Side-chain substitutions in an antibody Fv directed at acyl dehydratase

The site on acyl dehydratase posed a problem of mixed chemistry. Its helices and loops placed acidic, basic and hydroxyl groups beside prolines and aromatic rings, so a binder had to cover nonpolar surface without leaving buried polar groups unpaired. All structures described here were modeled, and the binding outcomes were predicted from them rather than measured.

Target sequence: MADDDPSSEVGGGRHPGMPVATVGDAAEASLRVTESTIDEFAALSGDENPIHLDESYAAETTFGGRVAHGMIAASVLSAAVAKLPGDIVYRAQDLSFERPVRPGDEVRATAEVVEELSGDRLRAETTARVDEAAVVTGGATVLSLPHGDGAADVQ

Starting Fv: VH: QVQLVQSGAEVKKPGSSVKVSCKASGGTFSHYRLHWVRQAPGQGLEWMGGINPEFDLADYNQRFKGRVTITADESTSTAYMELSSLRSEDTAVYYCARQEYDGLRLLGIIYWGQGTLVTVSS VL: DIVMTQTPLSLSVTPGQPASISCRSSQSLVNKYGQNLLHWYLQKPGQSPQLLIYFVSNRASGVPDRFSGSGSGTDFTLKISRVEAEDVGVYYCMQRYGNPATFGQGTKLEIK

Modelled complex:
């Protein structure tokens, strides 16, 4: 028989679908993109497209100079999402690349939880900007798990 | 066919500004990089800068540092070049020109406007 | 700035004879992918410039095959195998390797 306090829920198993983050939770991250940032991303990812790496090649493109890999700005979205409450596990991300990012730009990303989905999943609206212009838009589907609760790695 | 039609000749005083327009017809305006090139009387060609109209991304010849502004208006298919703090040595014919692509990469500047004479005199 | 030096600055040619124009850059125009970022333009009297050759050797649409370009690195050549009256004007080489893009000083071709 439980104590007079009916609020105890110890030992009842987990309640899948109770995420730590809730609608309205938001987080931010930023990255100043440099030529070194771009060079390091090319080495990491293997994406050695000369539009990102070769100034004279890039000058002959519609951009008129080097541009960052679009996935660099998208990676700042991941950093913002990771700062939402709970242990964040990515399930999906959609991306639209709206504008190029140039060396010297500062990418500022925001993530805001806008919807609870079926199961224990959340949708977060994700946007990366340079100054006031969106460079990447999209949404993330994530789990928000209790820290240290033995949640499986879902990679 | 792609055509570039520039605004008419201008006479300006030193210290003032001029804004030259370049209206494109034919093809998709925003997909093609535009350049501004000038030619002083009896002299050769000098590149001033260019713009990607889709993203409003301009780059400039550093020689004109802070004096030139290049913009585009996709809704009217028109590019603009504004040169400020005019001097007599800015007297020139100003050309807009459009580049072709083989996909992403440009193939050279193929379509040229008729030129706009800007005369700077006191 | 990359300096582009053309020689000769003036050329007087008998119709039907060949012509050759040299363009030398102050630094190599070849990128790490082996492309030479050098183009040729012709400005006929009273006209806007027109593209003649792009990437050293590719003729623009409508350019007769008597025009050819060659070279790499710092030394480039435009040749006309047989000059015709319509070829008069000022020929410019132009580089897009660096910022700013720069032109040679021009070679005026005349018929004698």
């Amino acid at each position: 028989m439980a104590d007079d306090d009916p609020s105890s829920e110890v030992g009842g198993g987990r309640h899948p679908g109770m995420p730590v983050a809730t609608v309205g939770d938001a987080a931010e991250a930023s990255l100043r993109v440099t030529e070194s940032t771009i060079d390091e991303f090319a080495a990491l990812s293997g994406d050695e497209n000369p539009i990102h790496l070769d100034e004279s090649y890039a000058a002959e493109t519609t951009f008129g100079g080097r541009v960052a890999h679009g996935m660099i700005a998208a990676s700042v979205l991941s950093a913002a999402v990771a700062k939402l409450p709970g242990d964040i596990v990515y399930r999906a991300q959609d991306l639209s690349f709206e504008r190029p990012v140039r060396p010297g730009d500062e990418v500022r990303a925001t993530a805001e939880v806008v919807e609870e989905l079926s199961g224990d999943r959340l949708r977060a609206e994700t946007t990366a900007r340079v100054d006031e212009a969106a460079v990447v838009t999209g949404g993330a589907t994530v789990l928000s798990l209790p820290h240290g609760d033995g949640a499986a790695d879902v990679q | 066919q792609v055509q570039l039609v520039q605004s008419g000749a201008e006479v300006k005083k030193p210290g003032s500004s001029v804004k030259v327009s370049c209206k494109a017809s034919g093809g998709t305006f925003s997909h093609y990089r535009l350049h501004w090139v000038r030619q002083a009387p009896g002299q050769g060609l000098e590149w001033m800068g260019g713009i990607n109209p889709e993203f409003d991304l301009a780059d400039y010849n550093q020689r004109f540092k802070g004096r030139v502004t290049i913009t585009a208006d996709e809704s009217t298919s028109t590019a603009y070049m504004e040169l400020s703090s005019l001097r007599s040595e800015d007297t020139a014919v100003y050309y807009c020109a459009r580049q072709e692509y083989d996909g992403l990469r440009l193939l050279g500047i193929i379509y040229w406007g008729q030129g706009t004479l800007v005369t700077v005199s006191s | 700035d990359i300096v582009m030096t053309q020689t000769p600055l003036s050329l007087s040619v008998t119709p039907g004879q060949p012509a050759s124009i040299s363009c030398r850059s102050s630094q190599s125009l070849v990128n790490k992918y082996g492309q030479n970022l050098l183009h040729w333009y012709l400005q006929k009297p009273g006209q806007s410039p027109q593209l003649l050759i792009y990437f050293v050797s590719n003729r623009a649409s409508g350019v007769p095959d008597r025009f050819s370009g060659s070279g790499s690195g710092t030394d480039f050549t435009l040749k006309i195998s047989r000059v015709e009256a319509e070829d008069v004007g000022v020929y410019y080489c132009m580089q897009r390797y660096g910022n700013p893009a720069t032109f040679g000083q021009g070679t005026k071709l005349e018929i004698k």

Residues were numbered sequentially along each chain, not by an antibody convention. Binder residues are marked heavy or light, and unmarked residues belong to the target. Each variant was made from, and compared with, the current lead.

(1) Heavy R33Y: a better predicted binder than the starting design. In CDR-H1, the arginine had rested against T62, whereas the tyrosine lay on F63 and G64, where a flat ring plausibly suited an aromatic neighbor and an exposed glycine. Elsewhere, the heavy Y32 backbone gained a hydrogen bond to T62, and heavy D59 formed a salt bridge with R102. Heavy Y101 traded its bond to T62 for one to the E60 backbone, while heavy L106 lost its packing against E60. This variant became the current lead.

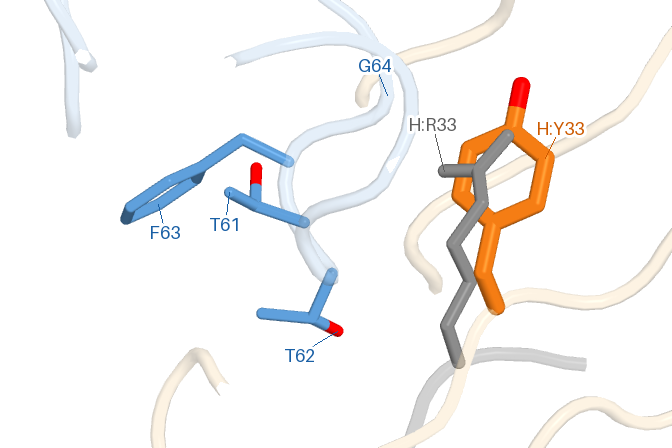
Heavy R33Y beside T61, T62, F63 and G64, with the old side chain in gray, the new one in orange and target residues in blue. Here and below, any dashes link polar atoms that lie close in one sampled model; the text counts only contacts that most of the models share.

(2) The heavy H31N variant was predicted to bind about as strongly as the current lead. The histidine in CDR-H1 had only grazed T62, while asparagine packed against it and formed a hydrogen bond. Heavy N52 lost its packing on the same threonine, which may have offset the gain. The lead was unchanged.

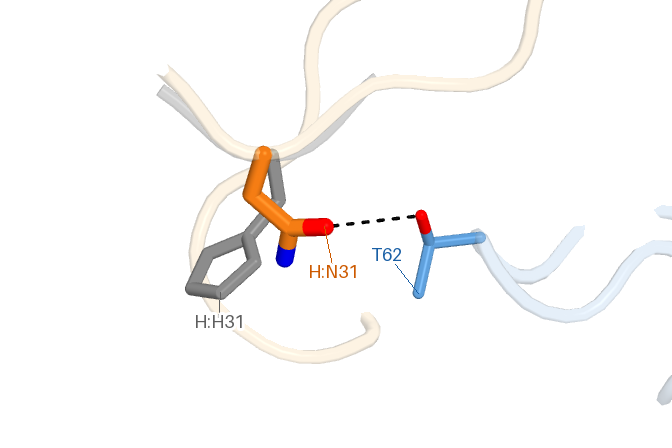
Heavy H31N beside target T62.

(3) In the light Y97L variant, modeled recognition of the target was far poorer. Leucine at this CDR-L3 position still touched S56, but its backbone no longer hydrogen-bonded to that serine, and neighboring light R96 lost its bond to the A59 backbone. The tyrosine, which was retained, may have held the loop in register with the target helix.

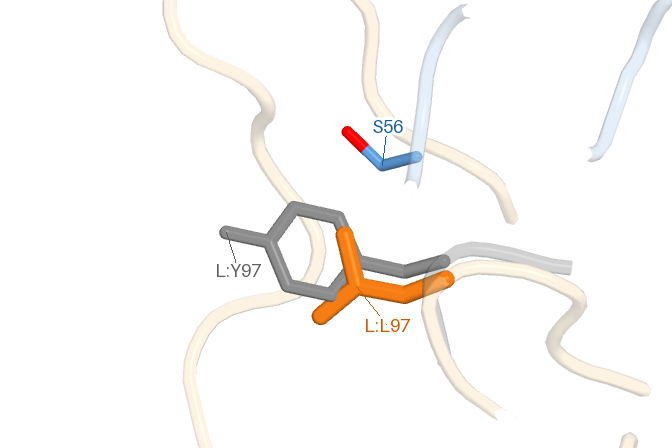
Light Y97L beside target S56.

(4) For heavy Y33Q with heavy F55Q, the computed verdict was strongly detrimental. In the lead, heavy Y33 covered F63 and G64, and heavy F55 in CDR-H2 covered F63, R99 and P100. The variant could not be placed reliably on the target, so its contacts were unknown. Removing two rings from around F63 was a plausible cause, and neither substitution was kept.

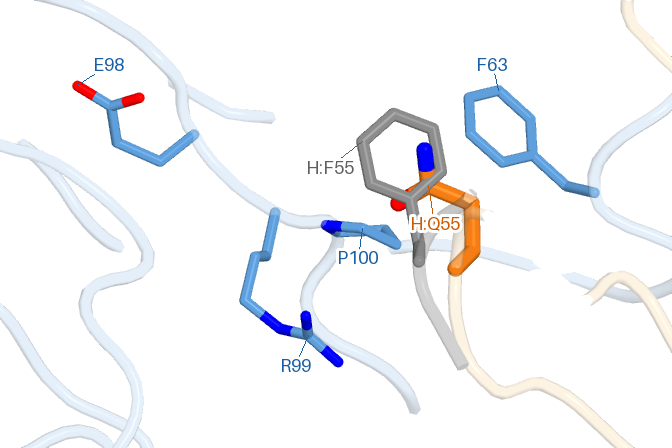
Heavy F55Q, one of the two substitutions, with target F63, E98, R99 and P100.

(5) Predicted binding by the light Y33R variant resembled that of the current lead. Arginine in CDR-L1 leaned on P50 as tyrosine had, suggesting that this contact did not require a ring. The added charge formed no salt bridge, despite acidic residues nearby, and the substitution was not adopted.

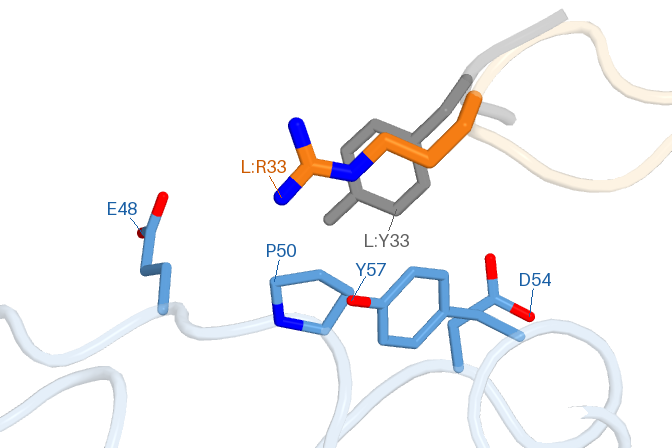
Light Y33R with target E48, P50, D54 and Y57.

(6) Were the binder to take on heavy Y101Q, the expected result would be a large loss of binding. This CDR-H3 tyrosine had stretched across E60, T61 and T62 and hydrogen-bonded to the backbone of the first two, whereas glutamine scarcely reached T62. Heavy Y32, heavy Y33 and heavy L104 each lost a contact as well, and new contacts from heavy L106 to E60 and T61 did not compensate. The tyrosine appeared to support its neighbors and was retained.

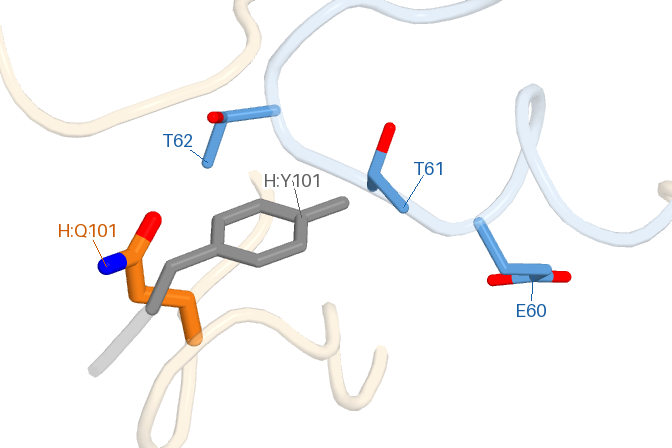
Heavy Y101Q with target E60, T61 and T62.

(7) Heavy L57D with heavy Y101L: a far worse predicted binder. No dependable model of the complex emerged. Heavy L57 in CDR-H2 had lain against P100 and R102, and aspartate would offer less nonpolar surface there, while leucine could not reproduce the hydroxyl or flat face of heavy Y101. The loss could not be apportioned between the substitutions, and both were dropped.

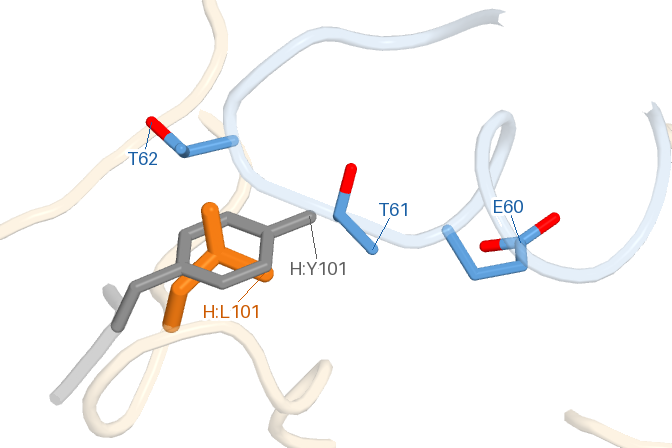
Heavy Y101L, one of the two substitutions, with target E60, T61 and T62.

(8) The heavy Y32R variant was predicted to bind less strongly. The backbone of this CDR-H1 residue had hydrogen-bonded to T62, but the arginine made no consistent contact with the target. Heavy N52 also lost a hydrogen bond and packing at T62, and heavy Y101 lost its bond to the E60 backbone. The ring of heavy Y32 probably helped indirectly by shaping the surrounding loops, and it stayed in the lead.

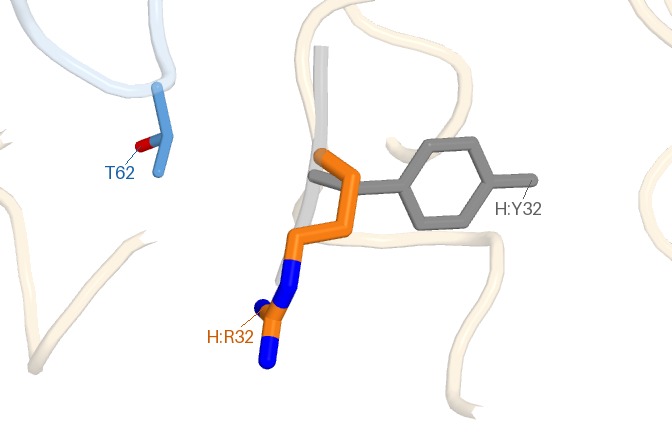
Heavy Y32R beside target T62.

(9) In the variant combining heavy H31N with light Y33Q, predicted recognition of the target was better. The asparagine again packed against and hydrogen-bonded to T62. The glutamine preserved the tyrosine's contact with P50, added one with Y57 and formed a hydrogen bond to D54, a natural partner for an amide donor. Because heavy H31N alone had made no clear difference, light Y33Q was the likelier source of the gain, although a joint effect was not excluded. Both were carried forward in the new lead.

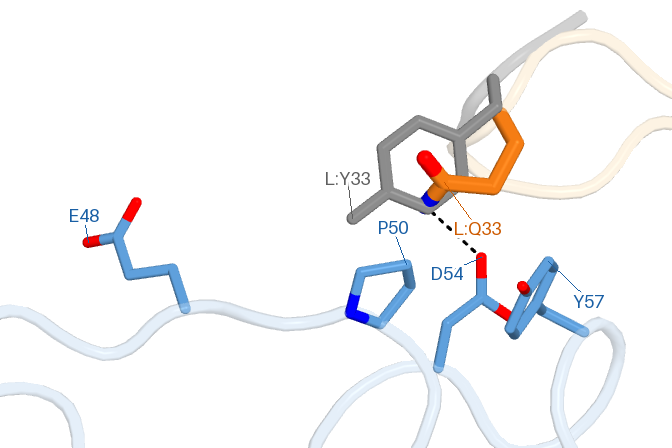
Light Y33Q, one of the two substitutions, with target E48, P50, D54 and Y57.

(10) For heavy L106Y, the computed verdict was detrimental. The CDR-H3 leucine had only brushed E60, while tyrosine packed against it and formed a hydrogen bond. Heavy Y33, heavy Q99 and heavy Y101 also gained contacts. However, heavy Y32 and heavy N52 lost hydrogen bonds to T62, and heavy L104 lost its packing on T61. The larger ring may have disturbed interactions worth more than those it added, and the lead kept leucine.

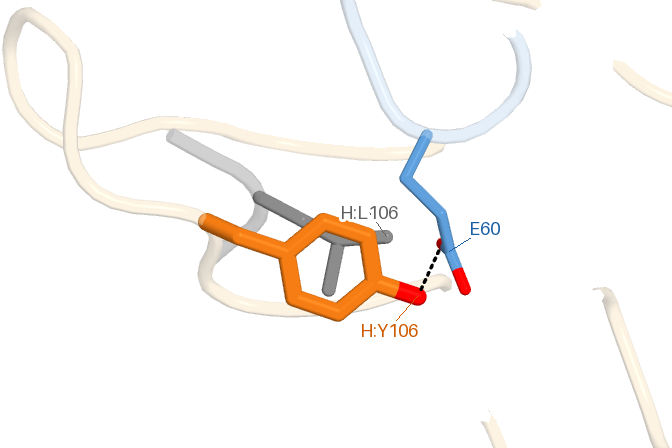
Heavy L106Y beside target E60.

(11) Predicted binding by the variant carrying heavy F55L and light L37Y trailed that of the current lead. The new leucine still met F63 and P100 but lost the packing and backbone hydrogen bond to R99, which paired with heavy D56 instead. In CDR-L1, the tyrosine kept contact with S56 and E60 and added packing and a hydrogen bond at Y57. Light K32 and light Q33 lost their bonds to D54, although light N31 gained one. Either rearrangement could have been responsible, and neither substitution was kept.

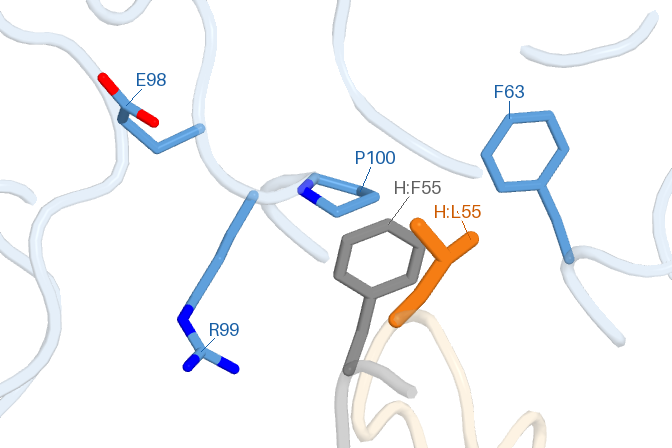
Heavy F55L, one of the two substitutions, with target F63, E98, R99 and P100.

(12) Were the binder to take on heavy N31S and heavy F55V, the expected result would be a loss of binding. Serine gave up the asparagine's hydrogen bond and hardly reached T62. Valine preserved the backbone bond to R99 and contact with P100, but no longer packed against F63 or R99. It was probably too short to span the patch, though its effect was not isolated. The lead was unchanged.

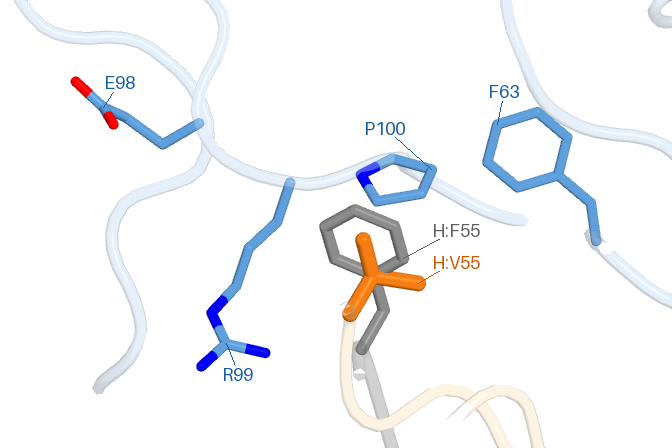
Heavy F55V, one of the two substitutions, with target F63, E98, R99 and P100.

(13) Heavy F55Q alone: a far worse predicted binder. Glutamine touched F63 and P100 but lost both the packing and the backbone bond to R99, and a new salt bridge from heavy D56 to R99 did not make up the deficit. Every replacement with a usable model had lost packing against R99, suggesting that a broad hydrophobic ring best covered the arginine together with F63 and P100. Phenylalanine was retained.

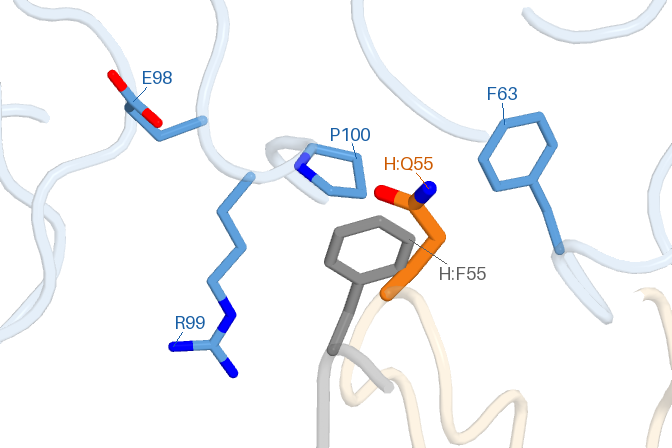
Heavy F55Q with target F63, E98, R99 and P100.

(14) The light L37S variant was predicted to bind more strongly. Leucine had made only packing contacts with S56 and E60. Serine released S56 but stayed against E60 and hydrogen-bonded to it, and a small hydroxyl plausibly suited the carboxylate better than a bulky hydrocarbon. Light N31 also settled against S56 and Y57, and the heavy A58 backbone bonded to R102. This variant became the current lead.

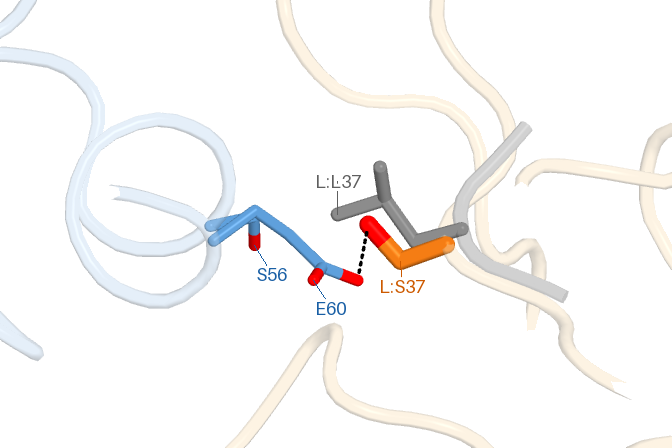
Light L37S with target S56 and E60.

(15) In the heavy L104V variant, modeled recognition of the target was essentially unchanged. The shorter CDR-H3 side chain lost I51 but kept T61 and F63, while light N31 gained contact with D54. Reaching I51 therefore seemed dispensable, but valine offered no advantage and was not adopted.

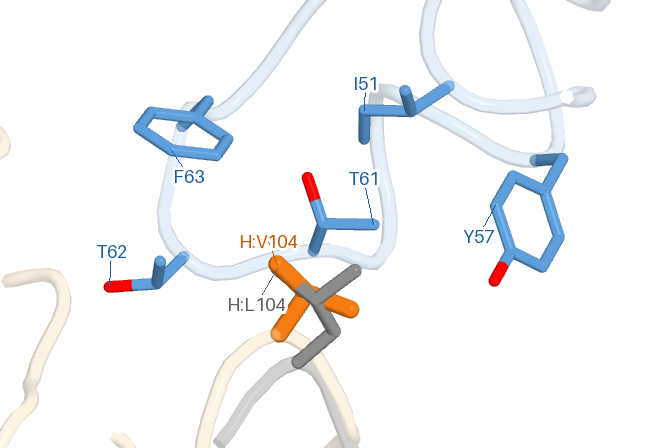
Heavy L104V with target I51, Y57, T61, T62 and F63.

The best design overall was variant 14, which carried heavy H31N, heavy R33Y, light Y33Q and light L37S. It was predicted to bind far better than the starting design, and its interface was modeled with confidence.

Final Fv: VH: QVQLVQSGAEVKKPGSSVKVSCKASGGTFSNYYLHWVRQAPGQGLEWMGGINPEFDLADYNQRFKGRVTITADESTSTAYMELSSLRSEDTAVYYCARQEYDGLRLLGIIYWGQGTLVTVSS VL: DIVMTQTPLSLSVTPGQPASISCRSSQSLVNKQGQNSLHWYLQKPGQSPQLLIYFVSNRASGVPDRFSGSGSGTDFTLKISRVEAEDVGVYYCMQRYGNPATFGQGTKLEIK

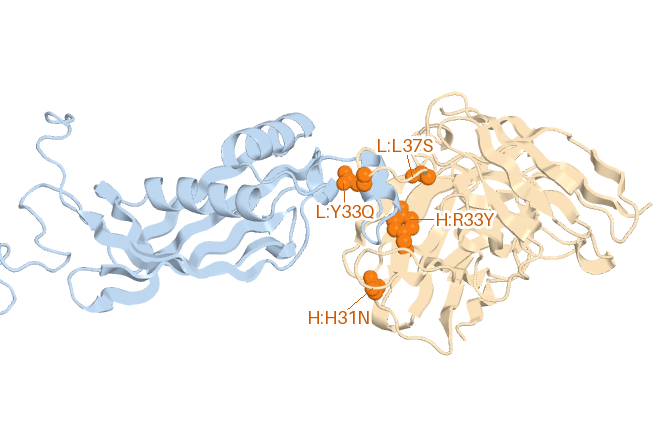
The final complex, with the target in pale blue, the binder in pale orange and the side chains that differ from the start as orange spheres.

On the heavy chain, the predictions favored aromatic side chains against the target's loops: heavy Y33 on F63 and G64, heavy F55 across F63, R99 and P100, and heavy Y101 along E60 to T62. Heavy N52 supplied hydrogen bonds to T62, while heavy L57, heavy A58 and heavy D59 engaged R102. Either leucine or valine served at heavy 104. Heavy N31 showed no benefit alone and was not among the final contacts.

On the light chain, they favored hydrogen-bond donors facing the target's acids, with light Q33 at D54 and light S37 joining light H39 at E60. Light R96 and light Y97 held the helix at A59 and S56. The predictions argued against polar or aliphatic replacements for heavy F55 and heavy Y101, and against tyrosine at heavy 106. They also favored keeping the rings of heavy Y32 and light Y97, whose side chains appeared to matter even though their hydrogen bonds to the target came from the backbone.